Designing a helical minibinder against Bibersteinia trehalosi hemagglutinin

How do you cover a surface that is both greasy and charged? This site on the hemagglutinin of Bibersteinia trehalosi mixes aliphatic and aromatic side chains with lysines, an arginine and a glutamate. A binder has to displace water from the nonpolar groups without burying the charges unpartnered.

The target sequence is: MGMKNGLNRVVGVYKGVSEKEVKALFMRLGGVNKLPTSVENEKYTKLNGKKALRYTVTTPNGDKITLRNFSETSEVSSAKWTLDIPVSVGKKTKIVELKFQ

The starting design, a 93-residue minibinder, is: QSVREILENFIESARSFFRSFSKEVEELYEEYLENRKKKGGEEEEEDVMEEFILQIKAFRMLMYIMTYLPIRRLRAAAEEEARERRRRRRRRQ

Computed backbone of the complex, before any changes:
Amino acid sequence: MGMKNGLNRVVGVYKGVSEKEVKALFMRLGGVNKLPTSVENEKYTKLNGKKALRYTVTTPNGDKITLRNFSETSEVSSAKWTLDIPVSVGKKTKIVELKFQ
Amino acid sequence: QSVREILENFIESARSFFRSFSKEVEELYEEYLENRKKKGGEEEEEDVMEEFILQIKAFRMLMYIMTYLPIRRLRAAAEEEARERRRRRRRRQ
Repeated sequence: MGMKNGLNRVVGVYKGVSEKEVKALFMRLGGVNKLPTSVENEKYTKLNGKKALRYTVTTPNGDKITLRNFSETSEVSSAKWTLDIPVSVGKKTKIVELKFQ
Repeated sequence: QSVREILENFIESARSFFRSFSKEVEELYEEYLENRKKKGGEEEEEDVMEEFILQIKAFRMLMYIMTYLPIRRLRAAAEEEARERRRRRRRRQ
């Protein structure tokens, strides 16, 4: 595994952004005009009592960004959607998270 | 010039300015890494610089999001107004 625990960093928390707008932003950042097929996380679907979905797009510059409606941490999250974006810092890659409440 | 056009122009100018600033900071960081190889730097200083660069890149993403969503909302409102005008014209015929 090339990524360590704790490499993800929450850098933005937004209110008042609709699900449609979050998906539009994801598609814009990903350089696509349609959402890709989601992948369901069955563990978190069972745990949360609603479908836990992840969308993944490879951007034109080769980065993989994701959009998800579930959290993998033990912390109870108020965010409905999270964008995960890889950011290069020197030789390292860190994942930044944008959370939409 | 409409209010929408004024806002869009202001947002685009802000994006351009911040992009130039972020690029300059990234170049300074790469220069720092190169000098560190020559001089043997401390691990803690490297971590501090990495966090700084991460914050700059994250701020660039925040600026993009903060400007993208308002423009999208203004465009959606304009489209809804146009649809309402078409519906009103049809009812009058």

Nobody has measured binding here, so every structure and outcome below is a computed prediction. The starting design has no reliably placed complex with the target. Each mutant is built on the running best and compared with it.

1. Where E24D is made, this binder's predicted affinity climbs. The complex now takes a defined arrangement, yet the binder's Asp24, in helix 1, makes no consistent contact with the target. The substitution keeps the charge and removes a methylene, and the contacts don't explain why that helps. E24D is carried forward.

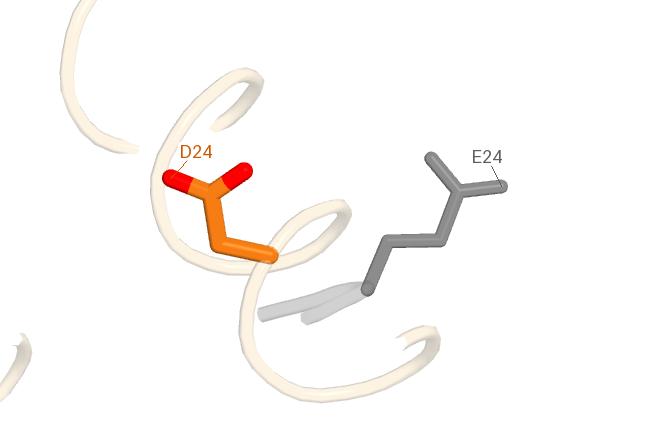
E24D, with the old side chain gray and the new one orange; target residues, blue in these close-ups, are too distant to appear here. Here and below, any dashes link polar atoms that lie close in one sampled model; the text counts only contacts that most of the models share.

2. Of the running best and the L62F+R72K mutant, the better predicted binder is the running best. Its helix 2 rests Leu62 against target Tyr14 and Arg72 against target Ala24, whereas the mutant cannot be placed reliably. Lysine keeps the positive charge that lay near target Lys20, and phenylalanine may be too bulky, but their effects can't be separated.

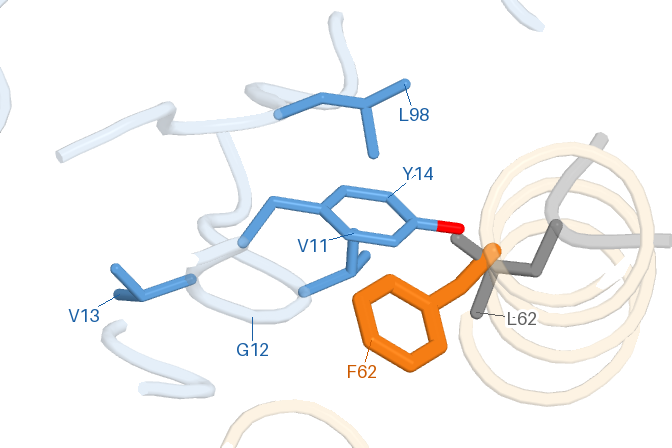
L62F beside target Val11, Gly12, Val13, Tyr14 and Leu98.

3. With E50L+K57M+L62W in place, the binder is predicted to underperform the running best by a wide margin. No dependable complex emerges. Binder Glu50 had formed a salt bridge with target Lys92, and binder Lys57 a hydrogen bond to the backbone of target Ser88. Nonpolar side chains can supply neither, while tryptophan adds bulk where leucine met target Tyr14. Any of these could contribute.

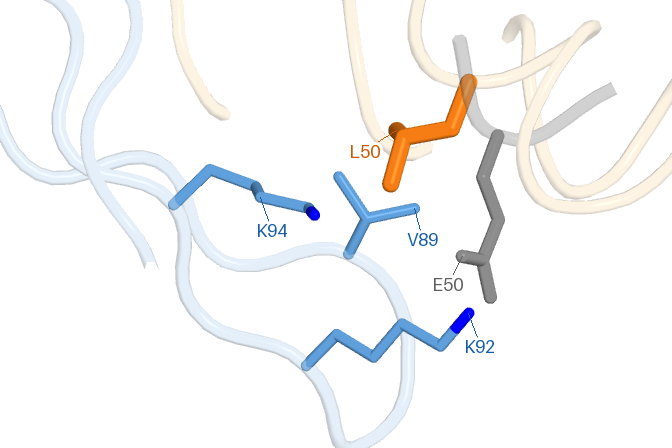
E50L with target Val89, Lys92 and Lys94.

4. If I53A is introduced, binding is expected to weaken. Ile53, in binder helix 2, leans on target Val89, and with alanine the binder's placement becomes uncertain. The likely reason is that a methyl group cannot reach across to cover this loop valine as isoleucine does.

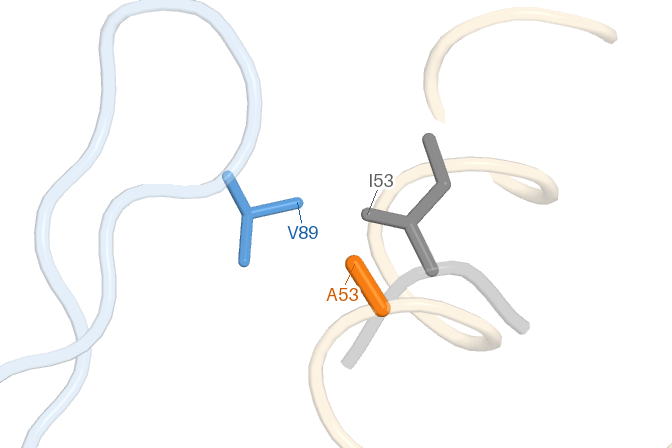
I53A, superimposed on the earlier complex, next to target Val89.

5. Where Q55T is made, predicted affinity falls sharply. Gln55, in binder helix 2, has no persistent target partner at this stage, so the contacts don't explain why the complex becomes ill-defined. Threonine branches at its beta carbon and generally suits helices less well than glutamine, which is one possible cause.

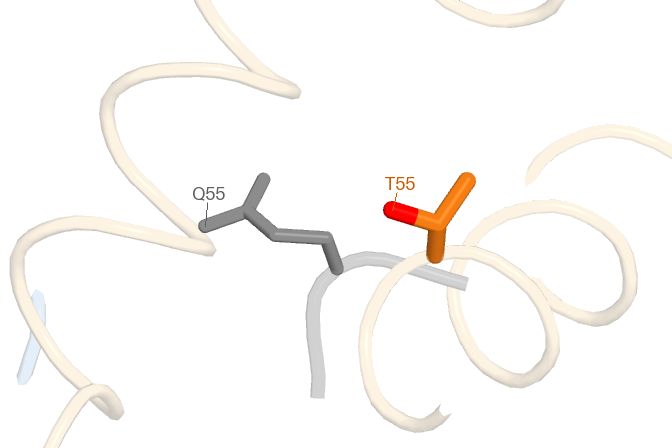
Q55T, superimposed on the earlier complex, with no target residue near enough to draw.

6. Between the running best and the L69S mutant, the prediction strongly favors the running best. Leu69, in binder helix 2, sits against target Val17, and the mutant has no convincing binding mode. Serine is short and polar, so it probably leaves uncovered the nonpolar surface that leucine shields from water.

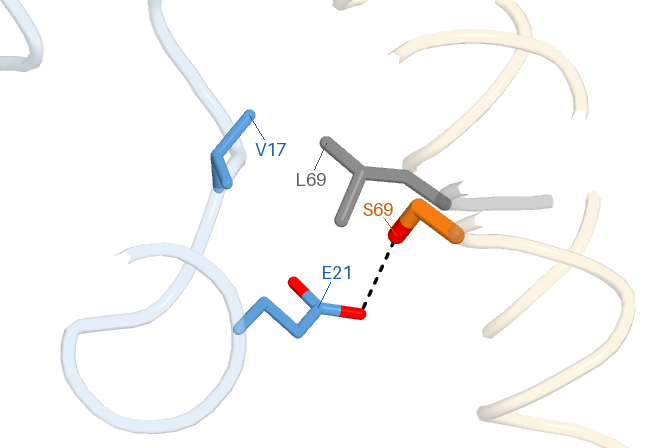
L69S near target Val17 and Glu21.

7. With L62I+R73A in place, the modelled binder falls short of the running best. Its position on the target is no longer clear. Binder Arg73, in helix 2, had paired with target Glu21 and hydrogen-bonded to the backbone of target Gly16, and a methyl group can do neither. Isoleucine also reshapes the side chain that met target Tyr14, so the blame may be shared.

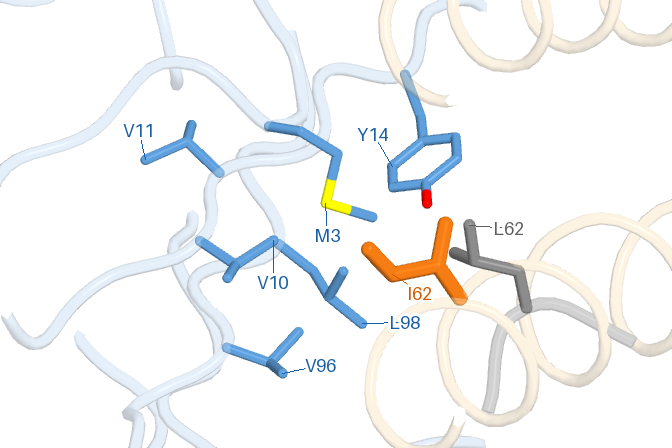
L62I among target Val10, Val11, Tyr14, Val96 and Leu98.

8. If M61F+Y68K is introduced, binding is predicted to weaken greatly. In the running best, helix 2 sets Met61 against target Ile85 and Val96, and Tyr68 against target Leu25 and Arg28. The mutant finds no settled orientation. A rigid ring may fit poorly where methionine could bend, or lysine may be repelled by that arginine.

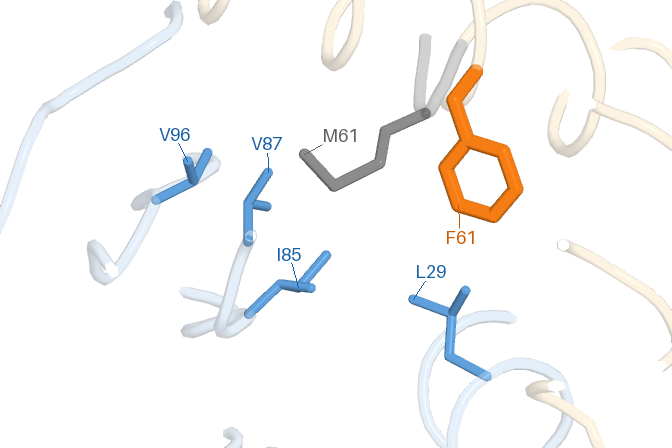
M61F with target Leu29, Ile85, Val87 and Val96.

9. Where S20D+K23R+M61L is made, computed affinity rises. Binder Leu61 keeps methionine's contact with target Ile85 and exchanges target Val96 for Leu98, while binder Leu54 leaves target Arg9. Helix 1 positions 20 and 23 have no lasting target contact before or after. Leucine may suit this aliphatic patch by being nonpolar and less flexible, but its effect isn't isolated. All three substitutions are kept.

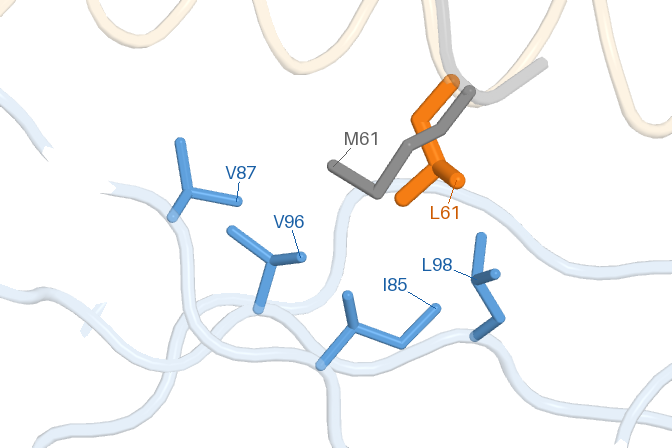
M61L with target Ile85, Val87, Val96 and Leu98.

10. Of the running best and the L54A mutant, the better predicted binder is the mutant. Ala54, in binder helix 2, retains leucine's contacts with target Val89 and Lys94 but gives up Val87. The binder shifts, bringing its Phe17 onto target Gly12 and Tyr14 and its Leu28 onto target Leu7. In exchange, binder Glu50, Lys57 and Leu62 lose their respective salt bridge, hydrogen bond and packing with target Lys92, Ser88 and Tyr14. A smaller side chain plausibly lets the whole binder settle more favorably. L54A is carried forward.

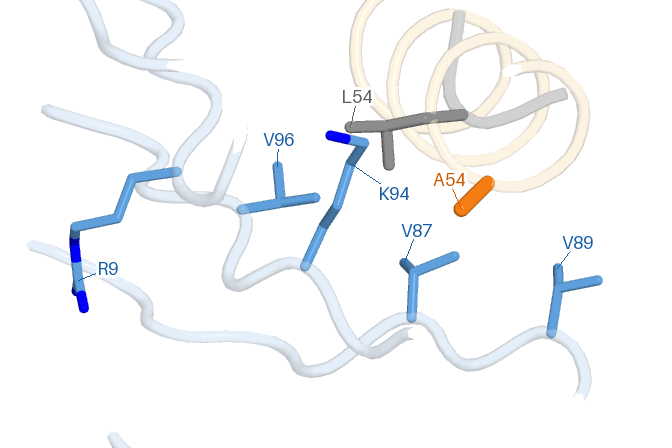
L54A with target Arg9, Val87, Val89, Lys94 and Val96.

11. With R73T in place, the binder is predicted to trail the running best badly. Binder Arg73 had reached both the carboxylate of target Glu21 and the backbone of target Gly16, and the mutant yields no trustworthy complex. This time the position changes alone. Together with the earlier alanine mutant, the result suggests that it needs length and positive charge.

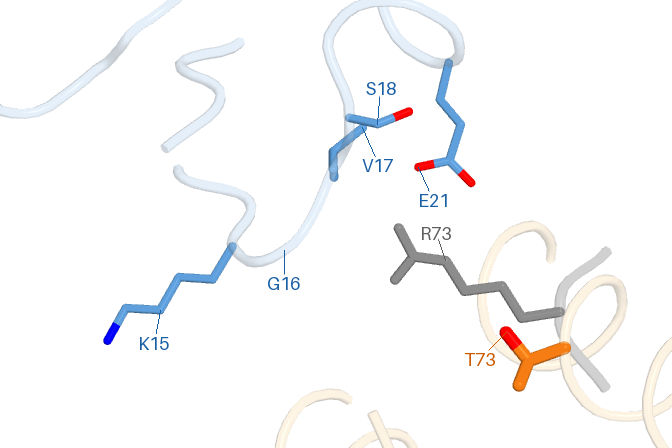
R73T, superimposed on the earlier complex, near target Lys15, Gly16, Val17, Ser18 and Glu21.

12. If F17D is introduced, modelled binding becomes much weaker. Phe17, in binder helix 1, lies over target Gly12 and Tyr14, whereas aspartate only grazes target Met1. Binder Met66 picks up target Tyr14, but binder Leu28 leaves target Leu7 and binder Gln55 loses a hydrogen bond to target Lys94. A small, strongly hydrated carboxylate is presumably a poor replacement for a ring on this surface.

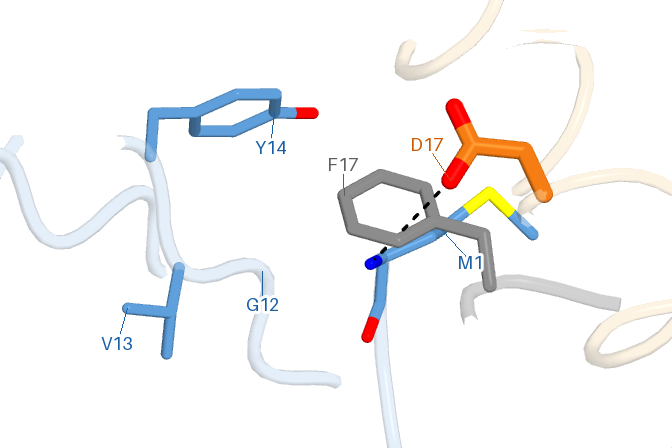
F17D with target Met1, Gly12, Val13 and Tyr14.

13. Where F59Y+P70F is made, predicted affinity climbs. In binder helix 2, Tyr59 gains a contact with target Val10, while position 70 remains without a regular partner. Helix 1 trades contacts: its Asn9 and Glu12 engage target Lys15, the latter by a salt bridge, and its Ser13 hydrogen-bonds to the backbone of target Val13, as its Phe17 leaves target Gly12 and Tyr14. Binder Glu50 also leaves target Val89. Removing proline may regularize helix 2, though neither substitution can be credited alone. Both are kept.

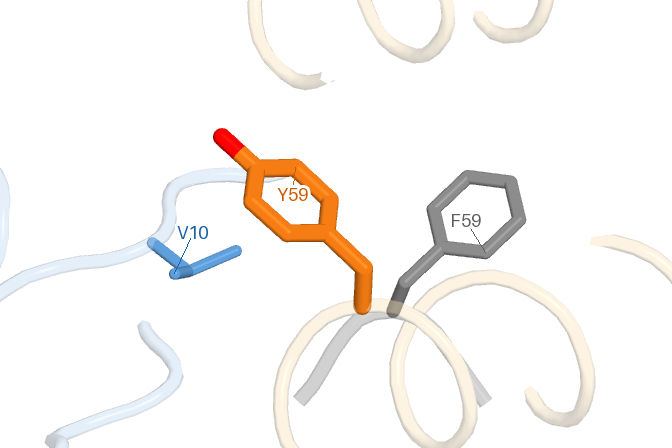
F59Y beside target Val10.

14. Between the running best and the A54F+M66E mutant, the running best is expected to bind better. Binder Phe54 adds target Val87 and Val96 to alanine's contacts, but binder Glu66 only brushes target Tyr14, where methionine had rested. The binder moves, its Glu50 pairing with target Lys92 and its Tyr64 meeting target Arg28 and Leu29, while helix 1 loses its links to target Val13 and Lys15. Extra local packing may come at the expense of the overall fit.

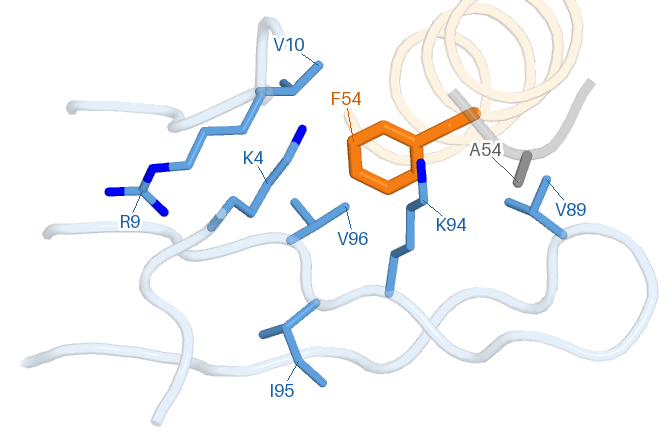
A54F among target Arg9, Val10, Val89, Lys94 and Val96.

15. With S13A in place, the binder is predicted to outbind the running best. Its residue 13 gives up the hydrogen bond to the backbone of target Val13 and nestles against target Tyr14. Binder Leu62 moves from target Val11 to Val96, binder Leu69 gains target Leu25, and binder Arg73 loses its bond to target Gly16. Alanine favors helices and has no hydroxyl to dehydrate, which may outweigh the lost hydrogen bonds. S13A is carried forward.

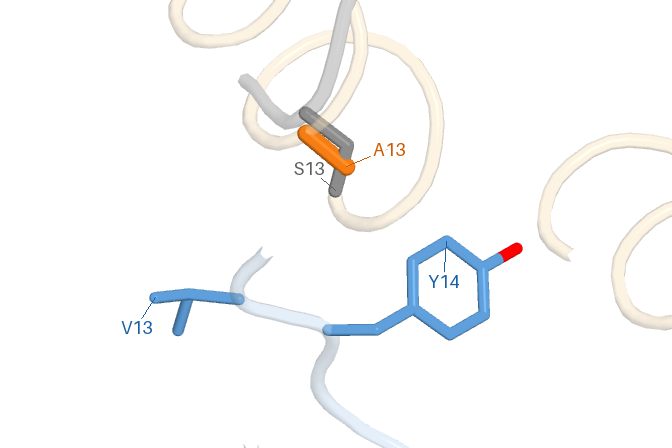
S13A beside target Val13 and Tyr14.

16. If N9Q+A54E+M66L is introduced, binding is expected to weaken severely. Binder Gln9 loses asparagine's hold on target Lys15, and helix 1 residues Glu12, Ala13 and Asp24 lose their links to target Lys15, Tyr14 and Leu7, respectively. Binder Glu54 keeps target Val89, trades Lys94 for Lys92 and bonds to the backbone of Thr93, while binder Leu62, Ile65 and Leu66 engage target Tyr14. The gains along helix 2 apparently fail to repay the losses along helix 1, but no single culprit can be named.

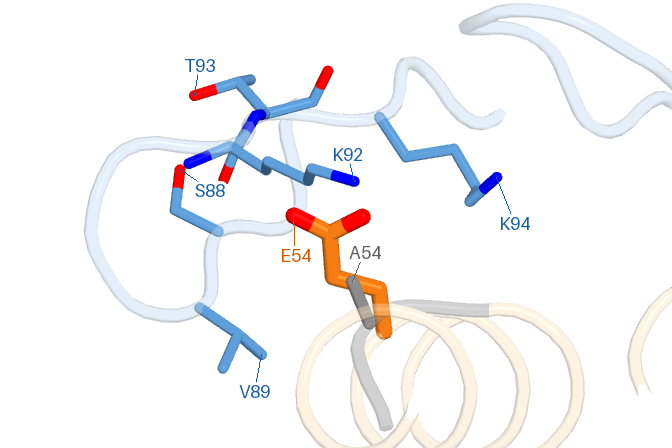
A54E with target Ser88, Val89, Lys92, Thr93 and Lys94.

17. Where E51D is made, predicted affinity is roughly preserved. Glu51, in binder helix 2, forms salt bridges with target Lys92 and Lys94. The shorter aspartate still touches the former but pairs only with the latter. Binder Gln55 loses its hydrogen bond to target Leu7, and binder Ala58 and Leu61 leave target Lys94 and Val96, respectively. Keeping the negative charge may be enough here, but with no clear gain, Glu51 stays.

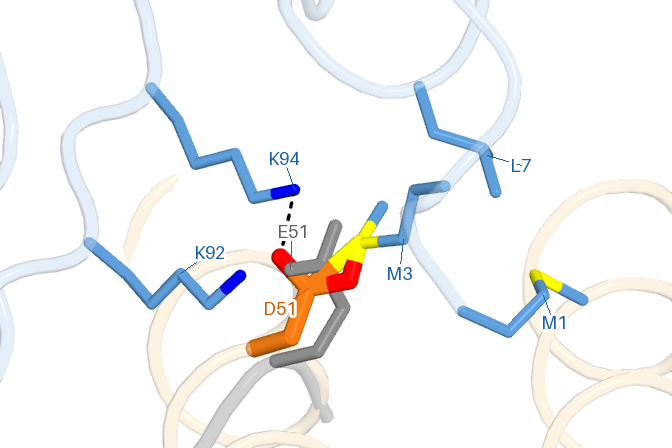
E51D with target Met1, Met3, Leu7, Lys92 and Lys94.

The best design overall is mutant 15, which carries S13A+S20D+K23R+E24D+L54A+F59Y+M61L+P70F. It is predicted to bind far better than the start, with a confidently modelled interface.

Its sequence is: QSVREILENFIEAARSFFRDFSRDVEELYEEYLENRKKKGGEEEEEDVMEEFIAQIKAYRLLMYIMTYLFIRRLRAAAEEEARERRRRRRRRQ

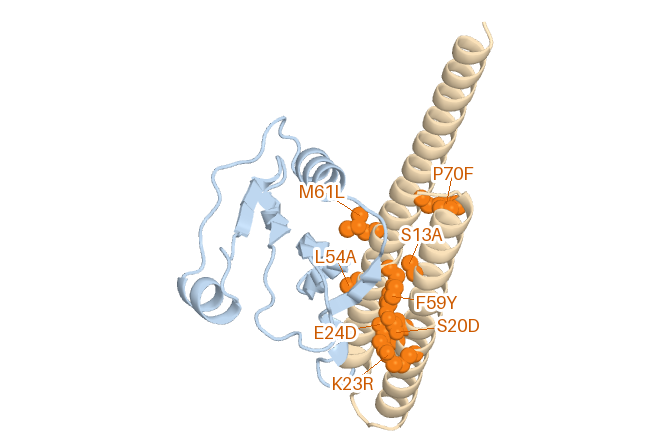
The final complex, with the target pale blue, the binder pale orange and side chains that differ from the start as orange spheres.

So what does this target want? The predictions favor a nonpolar face along binder helix 2. Its Ile53 covers target Val89, its Ala58 and Tyr59 meet target Val10, and its Leu61, Leu62 and Ile65 spread over target Ile85, Val96 and Leu98. Farther along, binder Tyr68 lies against target Leu25 and Arg28, and binder Leu69 against target Tyr14, Val17, Leu25 and Phe100. Single substitutions support sizeable hydrophobic side chains at binder positions 53 and 69, but alanine at position 54 and at position 13, which faces target Tyr14 from helix 1.

Around that face, the predictions favor complementary polar groups: a long cation at binder position 73 for target Glu21, acids at positions 47 and 51 for the Lys92 and Lys94 region of the target, and binder Asn9 and Glu12 for target Lys15. Either acid serves at position 51. Binder Gln55, which ends up hydrogen-bonded to target Leu7 and Lys94, is also worth keeping, as is binder Asp24, which joins Leu28 against target Leu7.

The predictions argue against shortening binder Ile53, Leu69 or Arg73, placing threonine at position 55, or putting aspartate at position 17 while its ring covers the target. Bulk or charge at position 54 and replacements for Leu62 also look unfavorable, although the evidence on charge and on Leu62 comes only from combined substitutions. Judge each change across the whole interface, since some of the favored designs give up hydrogen bonds or salt bridges while gaining contacts elsewhere.